# An antibody Fv against a YolD-like protein

The target is a YolD-like family protein from Bacillus. Its site combines a glutamate-rich helix with a neighbouring patch of tyrosine, isoleucine and leucine. All structures and binding outcomes here come from computation, not measurement.

Target sequence: MLPEHVARLNPIIDEQQAEEFEAAIAYAMSVNKPLIFSIYESGVVNQLKGFTQYINYEKKMLHIKELSDDIHFVLLDDIVGVSYD

Starting heavy and light variable domains: VH: EVQLVESGGGLVQPGGSLRLSCAASGFDIGLLGIHWVRQSPGKGLEWVARIRYLLGTIRYADSVKGRFTISADTSKNTAYLQMNSLRAEDTAIYYCSRSSPPSPFGMAYWGQGTLVTVSS VL: DIQMTQSPILLSASVGDRVTITCRASQDISNYLAWYQQRTNGSPRLLIYSASTLQSGVPSRFSGSRSGTDFTLTISSLQPEDIADYYCQQSKSSLYTFGAGTKVEIK

Computed backbone of the complex, before any changes:
Amino acid sequence: MLPEHVARLNPIIDEQQAEEFEAAIAYAMSVNKPLIFSIYESGVVNQLKGFTQYINYEKKMLHIKELSDDIHFVLLDDIVGVSYD
Amino acid sequence: EVQLVESGGGLVQPGGSLRLSCAASGFDIGLLGIHWVRQSPGKGLEWVARIRYLLGTIRYADSVKGRFTISADTSKNTAYLQMNSLRAEDTAIYYCSRSSPPSPFGMAYWGQGTLVTVSS
Amino acid sequence: DIQMTQSPILLSASVGDRVTITCRASQDISNYLAWYQQRTNGSPRLLIYSASTLQSGVPSRFSGSRSGTDFTLTISSLQPEDIADYYCQQSKSSLYTFGAGTKVEIK
Repeated sequence: MLPEHVARLNPIIDEQQAEEFEAAIAYAMSVNKPLIFSIYESGVVNQLKGFTQYINYEKKMLHIKELSDDIHFVLLDDIVGVSYD
Repeated sequence: EVQLVESGGGLVQPGGSLRLSCAASGFDIGLLGIHWVRQSPGKGLEWVARIRYLLGTIRYADSVKGRFTISADTSKNTAYLQMNSLRAEDTAIYYCSRSSPPSPFGMAYWGQGTLVTVSS
Repeated sequence: DIQMTQSPILLSASVGDRVTITCRASQDISNYLAWYQQRTNGSPRLLIYSASTLQSGVPSRFSGSRSGTDFTLTISSLQPEDIADYYCQQSKSSLYTFGAGTKVEIK
């Protein structure tokens, strides 16, 4: 068996949660709707509401545009929640 | 529109190898899980393997572990199933499929299938 | 591995009949169950996901339900185009498994 590759996921979420986040991101991008992201950085969880514009697969980084047009670069490994608005 | 097209099937002797391709259009295979599912005469459907490129996870059914390798090339938007040490029981139609967002669990998109025959 | 025991293997019914197909999971799978239809020479078609949620474009005569580890696909009024094989599939485990299938035919 090839090794399971979950080592890049943060330790707060399990594989099924990560799969649900992935599906929500894909869906929201396809219908051009925003998501509410919960992002863990430096011991703090903050929320970001925005549109995923692009995904850099090499860096595992999302480019998220807020309603204010500000663009955030968010590592997948920092995402601890995704919900629909 | 979402499409999946399998290719690479054919006749091969036991112990041989084949590489199947799943060419995707209408979505980015790097973002969503791509599955291989096979169906042999009289046996129904059997899930074989899955790759989730963004998450970096790969899973195999016990029946193919160590013999099959799933991979993806996001620049070509194509997934592959490298099948080695083929056995007669691997004879089947091989489908690639994709989940149906917003749920990651159901597989709503399927290719037409490609036939693999393992026979002397 | 989670085993899915599907019954019946063969179901013969008349047009207009209510038909019921059952899958039993070998352990709790919550609502992580999907139902597929496969017509002769066709690819599988998703009917139901999350045990009871109807996939877009699927006729409302199809429905799914769950009672513990028992899952049911119901066709409220069988139509000629519903002649097909039907499969359940669990996604609770990362190693997906299918039921053995049910062939539905018109008598």

Residues are numbered sequentially along each chain, not by an antibody scheme. Binder residues are marked heavy or light. Each step alters the parent, meaning the best design so far.

## Heavy CDR2 and its surroundings

Does heavy G30T/L55F make this a better binder? No, it is predicted to be a worse one. Heavy Leu55 lies against Ala18, Glu19 and Glu22 on the target helix. Phenylalanine gives up target Glu19 and reaches Phe21 and Leu76, while heavy position 30 only grazes target Tyr57 either way. Other contacts form along the helix, but heavy Asp28 loses target Tyr57 and heavy Leu31 loses target Ile55. Those losses may explain the result, though neither change can be blamed alone.

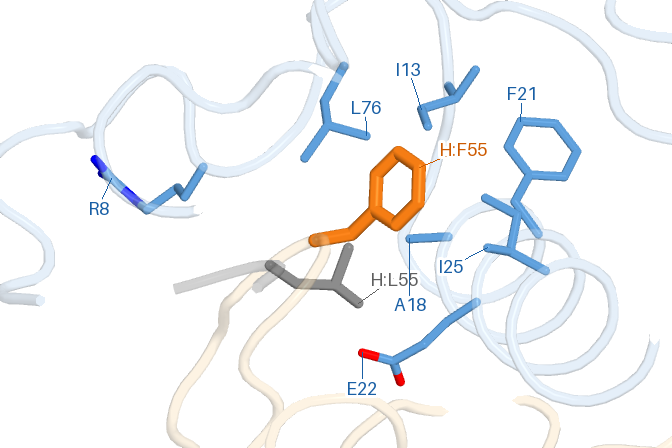
Heavy L55F, with the old side chain in gray, the new one in orange and target residues including Ala18, Phe21, Glu22 and Leu76 in blue. Here and below, any dashes link polar atoms that lie close in one sampled model; the description keeps to bonds found in a majority of the models.

Is binding worse or better with heavy G56V? Far worse, by prediction. Heavy Gly56 sits at the fringe of target His5, Val6 and Lys60, and the valine variant cannot be placed reliably on the target. The loop may need glycine's small size or its backbone freedom.

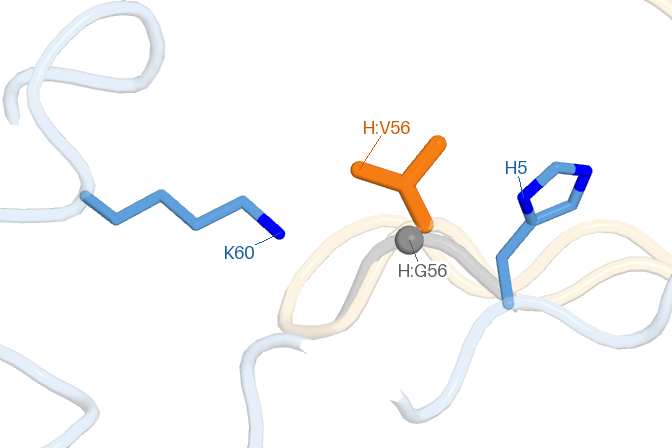
Heavy G56V, laid onto the parent's pose, beside target His5 and Lys60.

With heavy G56I/F105N, would the binder hold the target more firmly? No, the predicted hold is far weaker. No dependable binding arrangement emerges. Isoleucine puts another branched side chain at heavy position 56, and asparagine removes the ring that rests on target Glu20. The valine result suggests that losing glycine could be enough, so the effect of asparagine stays unknown.

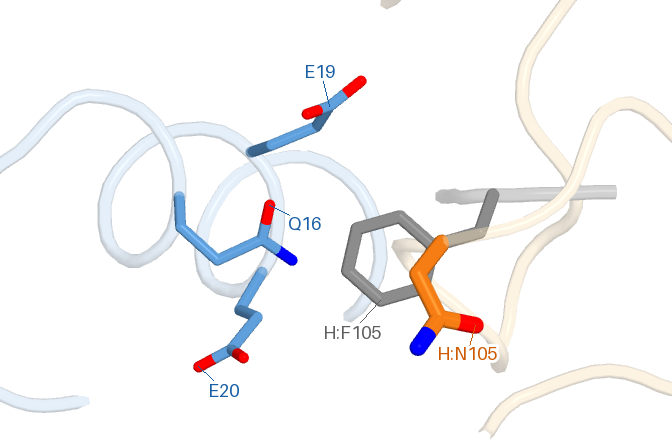
Heavy F105N with target Gln16, Glu19 and Glu20.

Does heavy L55I improve the binder? No, it is predicted to be about the same. Isoleucine keeps target Ala18 and Glu19 and trades Glu22 for Leu76. Nearby, heavy Leu54 gains target Ile55 and heavy Thr57 gains target Glu15. A similarly sized aliphatic side chain seems to serve equally well, and the parent keeps its leucine.

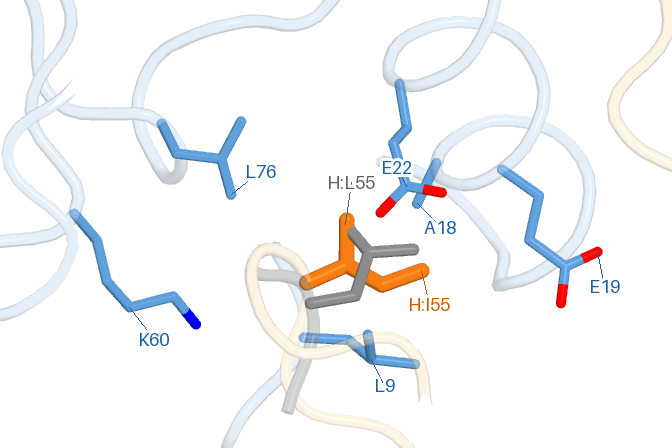
Heavy L55I among target Ala18, Glu19, Glu22 and Leu76.

Is binding worse or better with heavy L54A/light S94D? It is computed to be far worse. Heavy Leu54 touches target Tyr57 and Leu76, whereas alanine reaches only Tyr57. Light Ser94 skims target Glu15, and aspartate brings a negative charge close to that acidic side chain. Lost hydrophobic contact and charge repulsion are both plausible costs, and this step does not separate them.

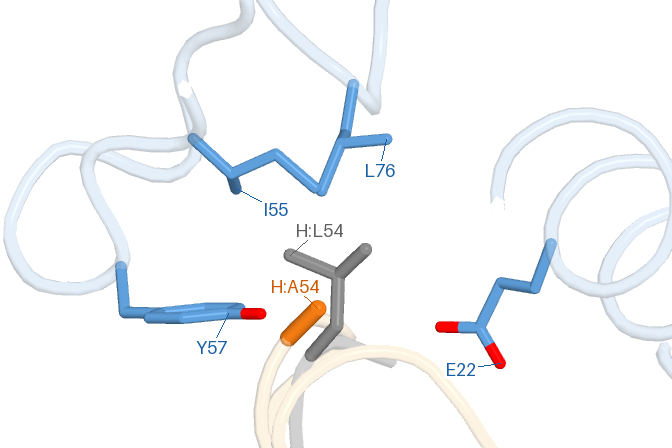
Heavy L54A with target Glu22, Ile55, Tyr57 and Leu76.

## Along the acidic helix

Would heavy L32T give a firmer hold on the target? Yes, the prediction is firmer. Leucine here leans on target Ala26, while the smaller, polar threonine merely brushes Glu22. Heavy Leu31 shifts from target Ala26 to Met29 and Tyr57, losing its backbone hydrogen bond to Tyr57, and heavy Arg50 gains a salt bridge to target Glu15. The benefit probably lies in how the neighbours settle. This design becomes the parent.

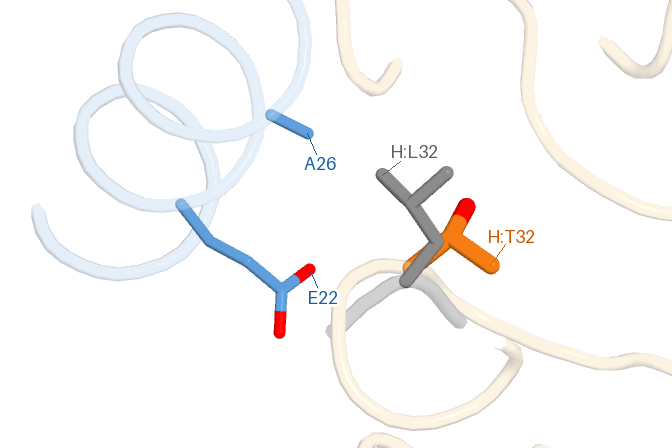
Heavy L32T beside target Glu22 and Ala26.

Does heavy R52Y make a better binder? No, a far worse one is predicted. Heavy Arg52 lies along target Glu19 and forms salt bridges with Glu19 and Glu22. With tyrosine, the binder finds no trustworthy position on the target, probably because a neutral ring cannot replace the positive charge between those glutamates.

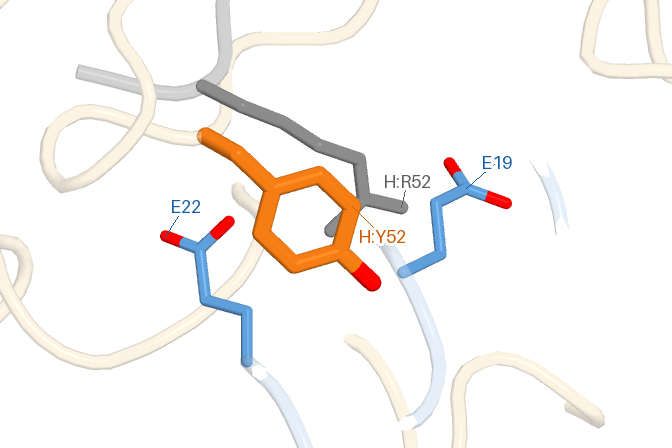
Heavy R52Y with target Glu19 and Glu22.

Is binding worse or better with heavy R50K/R52K? Predicted binding is far worse. The contacts do not explain this: heavy Lys52 keeps the arginine's partners, and heavy Lys50 keeps the salt bridge to target Glu15 and adds Glu19. Arginine's broad, flat tip may hydrogen-bond to carboxylates better than lysine's amine does, at either position or both.

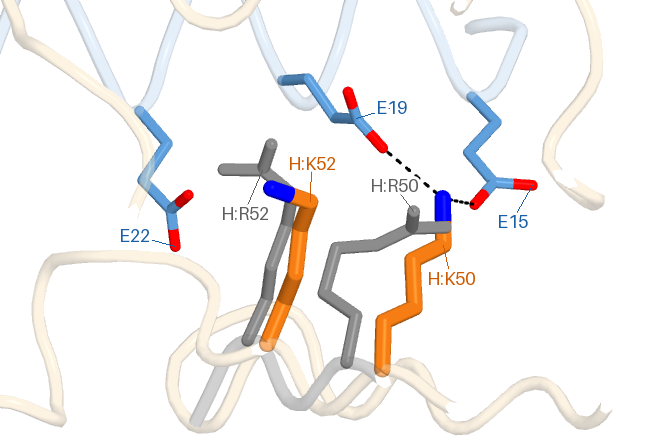
Heavy R50K/R52K facing target Glu15, Glu19 and Glu22.

With heavy D28S/T32L, would the binder grip more firmly? No, far less firmly, as modelled. Serine keeps the hydrogen bond that heavy Asp28 makes to target Tyr57 but loses the packing against it. Leucine returns to target Ala26, and light Ser91 loses a backbone hydrogen bond to target Gln16. Undoing the favourable threonine likely accounts for part of the drop, and serine may add to it.

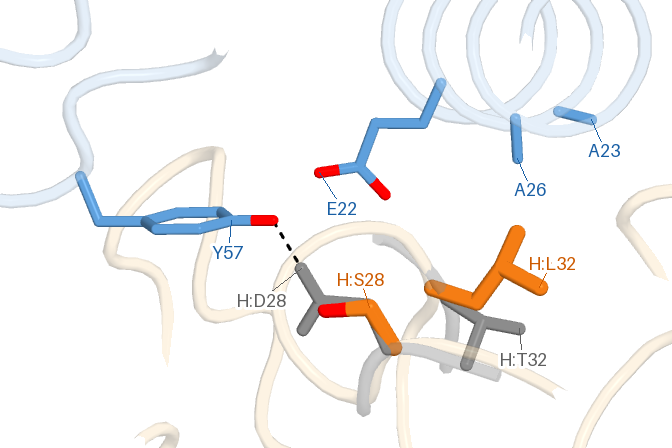
Heavy D28S/T32L with target Glu22, Ala23, Ala26 and Tyr57.

Does heavy T32G/F105Y make this a better binder? Yes, it is predicted to. Where heavy Thr32 hardly meets target Glu22, glycine hydrogen-bonds to it through the backbone. Heavy Tyr105 keeps the ring contact with target Glu20 and adds hydrogen bonds to Glu20 and the backbone of Gln16, as its hydroxyl allows. Heavy Leu31 moves back from target Met29 and Tyr57 to Ala26. Both changes appear to suit this polar surface, though their shares are unknown, and both pass into the new parent.

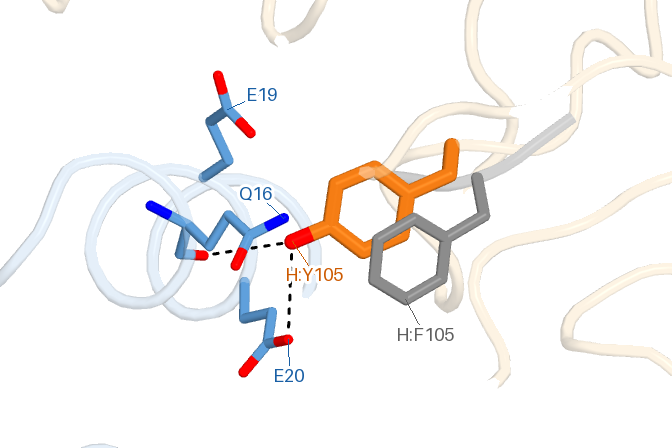
Heavy F105Y beside target Gln16, Glu19 and Glu20.

## The hydrophobic patch and the helix flanks

Is binding worse or better with heavy L54H? Far worse, the prediction says. In the parent, heavy Leu54 nestles among target Ile55, Tyr57 and Leu76. The histidine variant has no reliable fit, which suggests that a flat, polar ring is a poor match for this greasy patch.

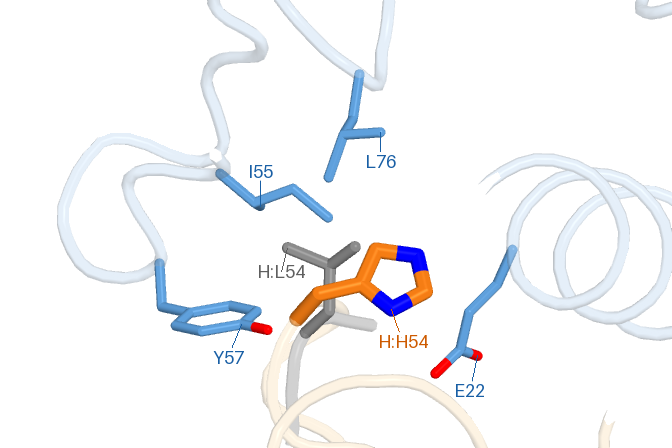
Heavy L54H with target Glu22, Ile55, Tyr57 and Leu76.

Would the binder hold on more firmly with heavy L54K? No, a far weaker hold is expected. Its placement on the target is again uncertain. Although target Glu22 is nearby, lysine would bring a charge to where leucine covers Ile55, Tyr57 and Leu76. Together with alanine and histidine, this points to a need for nonpolar bulk.

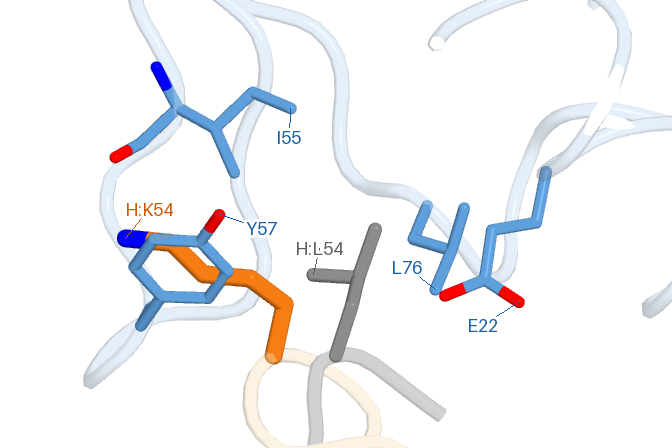
Heavy L54K, laid onto the parent's pose, among target Glu22, Ile55, Tyr57 and Leu76.

Does heavy P102I/light K92Q improve the binder? No, it is predicted to be far worse. Heavy Pro102 only skirts target Ala23 and Tyr84, and isoleucine gains contact with Tyr27. However, heavy Pro104 comes off target Ala23, and light Gln92 lacks the backbone hydrogen bond that lysine makes to target Gln16. Proline may be holding heavy CDR3 in shape, but the light change could also be responsible.

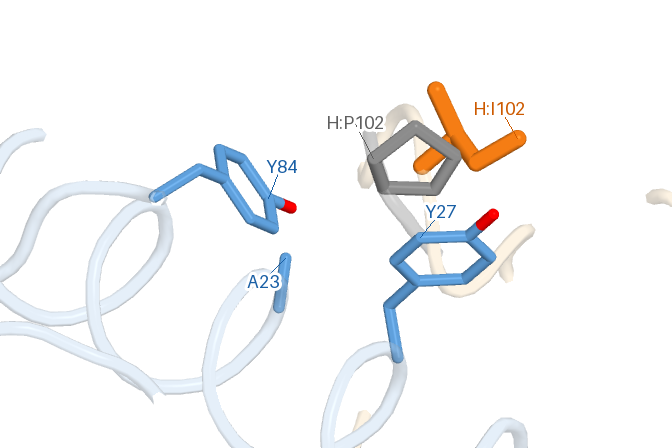
Heavy P102I with target Ala23, Tyr27 and Tyr84.

Is binding worse or better with heavy D28E/L55E? It is modelled as far worse. Heavy Glu28 still hydrogen-bonds to target Tyr57 but no longer rests against it. Heavy Glu55 retains a backbone hydrogen bond to target Lys60 while losing leucine's contacts with Ala18, Glu19 and Glu22. An acid is probably unwelcome beside those glutamates, although neither change is tested alone.

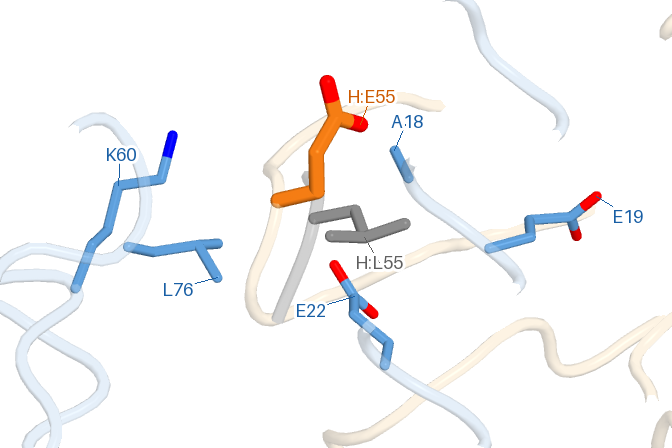
Heavy L55E among target Ala18, Glu19, Glu22 and Lys60.

With heavy L31F/Y53I, would the hold be firmer? No, it is predicted to be far looser. Heavy Phe31 keeps leucine's contact with target Ile55 but exchanges Ala26 for Tyr57. Heavy Tyr53 lies against that same target tyrosine, whereas isoleucine makes no lasting contact. Heavy Leu55 also loses its backbone bond to target Lys60. The new ring apparently does not make up for what is lost.

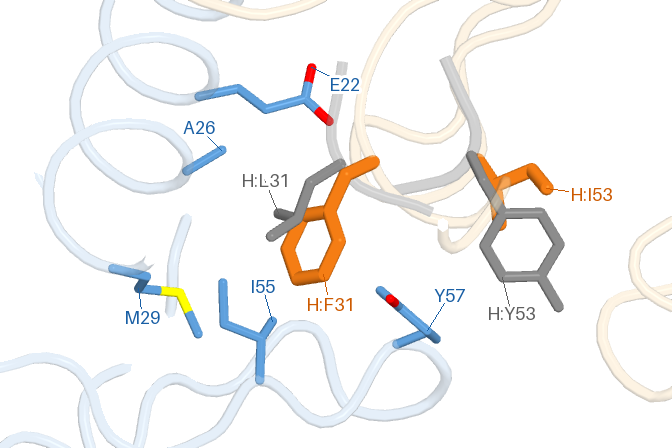
Heavy L31F/Y53I with target Ala26, Met29, Ile55 and Tyr57.

## The light chain and the heavy loops over the helix

Does light Y32G make a better binder? No, the prediction is about the same. Light Tyr32 rests on target Gln16, and glycine loses that contact. Backbone bonds from light Lys92 to target Gln16 and from heavy Leu55 to target Lys60 also go, while heavy Arg50 gains a salt bridge to target Glu19. Either the lost contacts matter little or the gain offsets them. The parent is retained.

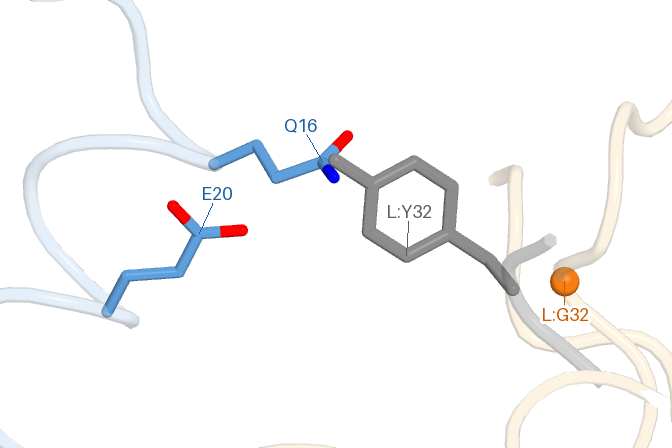
Light Y32G beside target Gln16 and Glu20.

Is binding worse or better with heavy P101I/light S94G? Better, by prediction. Heavy Ile101 keeps proline's contacts with target Ala26 and Tyr27 and extends to Ala23, covering more of the helix's nonpolar surface. Light Gly94 drops serine's faint contact with target Glu15. Heavy Arg50 adds a salt bridge to target Glu19 and heavy Leu31 a backbone bond to target Tyr57, while light Lys92 loses its bond to target Gln16. The wider packing is a plausible cause, but glycine may contribute. Both changes are carried forward.

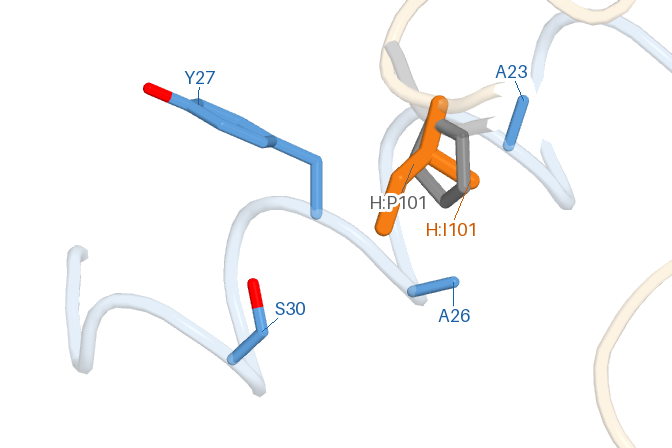
Heavy P101I with target Ala23, Ala26, Tyr27 and Ser30.

Would heavy G32Q/R50G hold the target more firmly? No, less firmly, as computed. Heavy Gln32 loses glycine's backbone hydrogen bond to target Glu22 and only grazes Glu22 and Ala26. Removing heavy Arg50 erases its salt bridges to target Glu15 and Glu19. Either loss of polar pairing could explain the decline, and the parent stays.

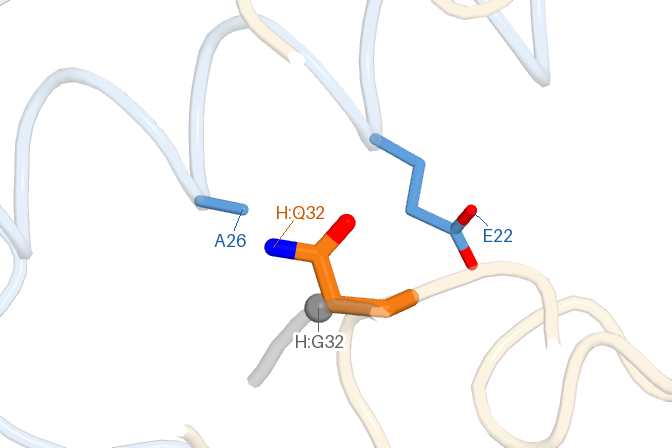
Heavy G32Q beside target Glu22 and Ala26.

## The interface as a whole

The best design carries heavy L32G/P101I/F105Y and light S94G. It is predicted to bind far better than the starting design, and its interface is modelled with confidence.

Its sequence: VH: EVQLVESGGGLVQPGGSLRLSCAASGFDIGLGGIHWVRQSPGKGLEWVARIRYLLGTIRYADSVKGRFTISADTSKNTAYLQMNSLRAEDTAIYYCSRSSIPSPYGMAYWGQGTLVTVSS VL: DIQMTQSPILLSASVGDRVTITCRASQDISNYLAWYQQRTNGSPRLLIYSASTLQSGVPSRFSGSRSGTDFTLTISSLQPEDIADYYCQQSKSGLYTFGAGTKVEIK

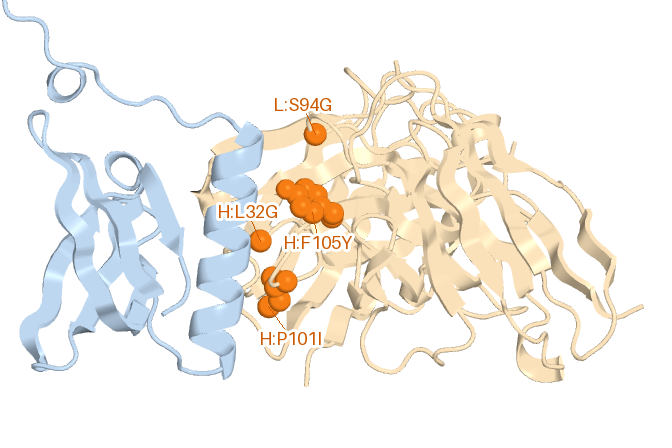
The whole final complex, with the target in pale blue, the binder in pale orange and the side chains that differ from the start as orange spheres.

What does this target want from a binder? The predictions favor an interface carried mainly by the heavy chain, with arginines at heavy 50 and 52 facing target Glu15, Glu19 and Glu22. They favor aliphatic side chains on the nonpolar surfaces: leucine at heavy 54 against target Ile55, Tyr57 and Leu76, and leucine or isoleucine at heavy 55. They also favor glycine at heavy 56 and a small residue at heavy 32.

Evidence from paired changes, which is less certain, supports heavy Ile101 over target Ala23, Ala26 and Tyr27, and heavy Tyr105 at target Glu20. It also supports keeping heavy Asp28, Leu31 and Tyr53 around target Tyr57, and heavy Pro102 in its loop.

The predictions argue against branched residues at heavy 56, polar or charged ones at heavy 54, and replacing the arginine pair, even with lysines. New acidic side chains near the target's glutamates, as at heavy 55 or light 94, are probably best avoided too.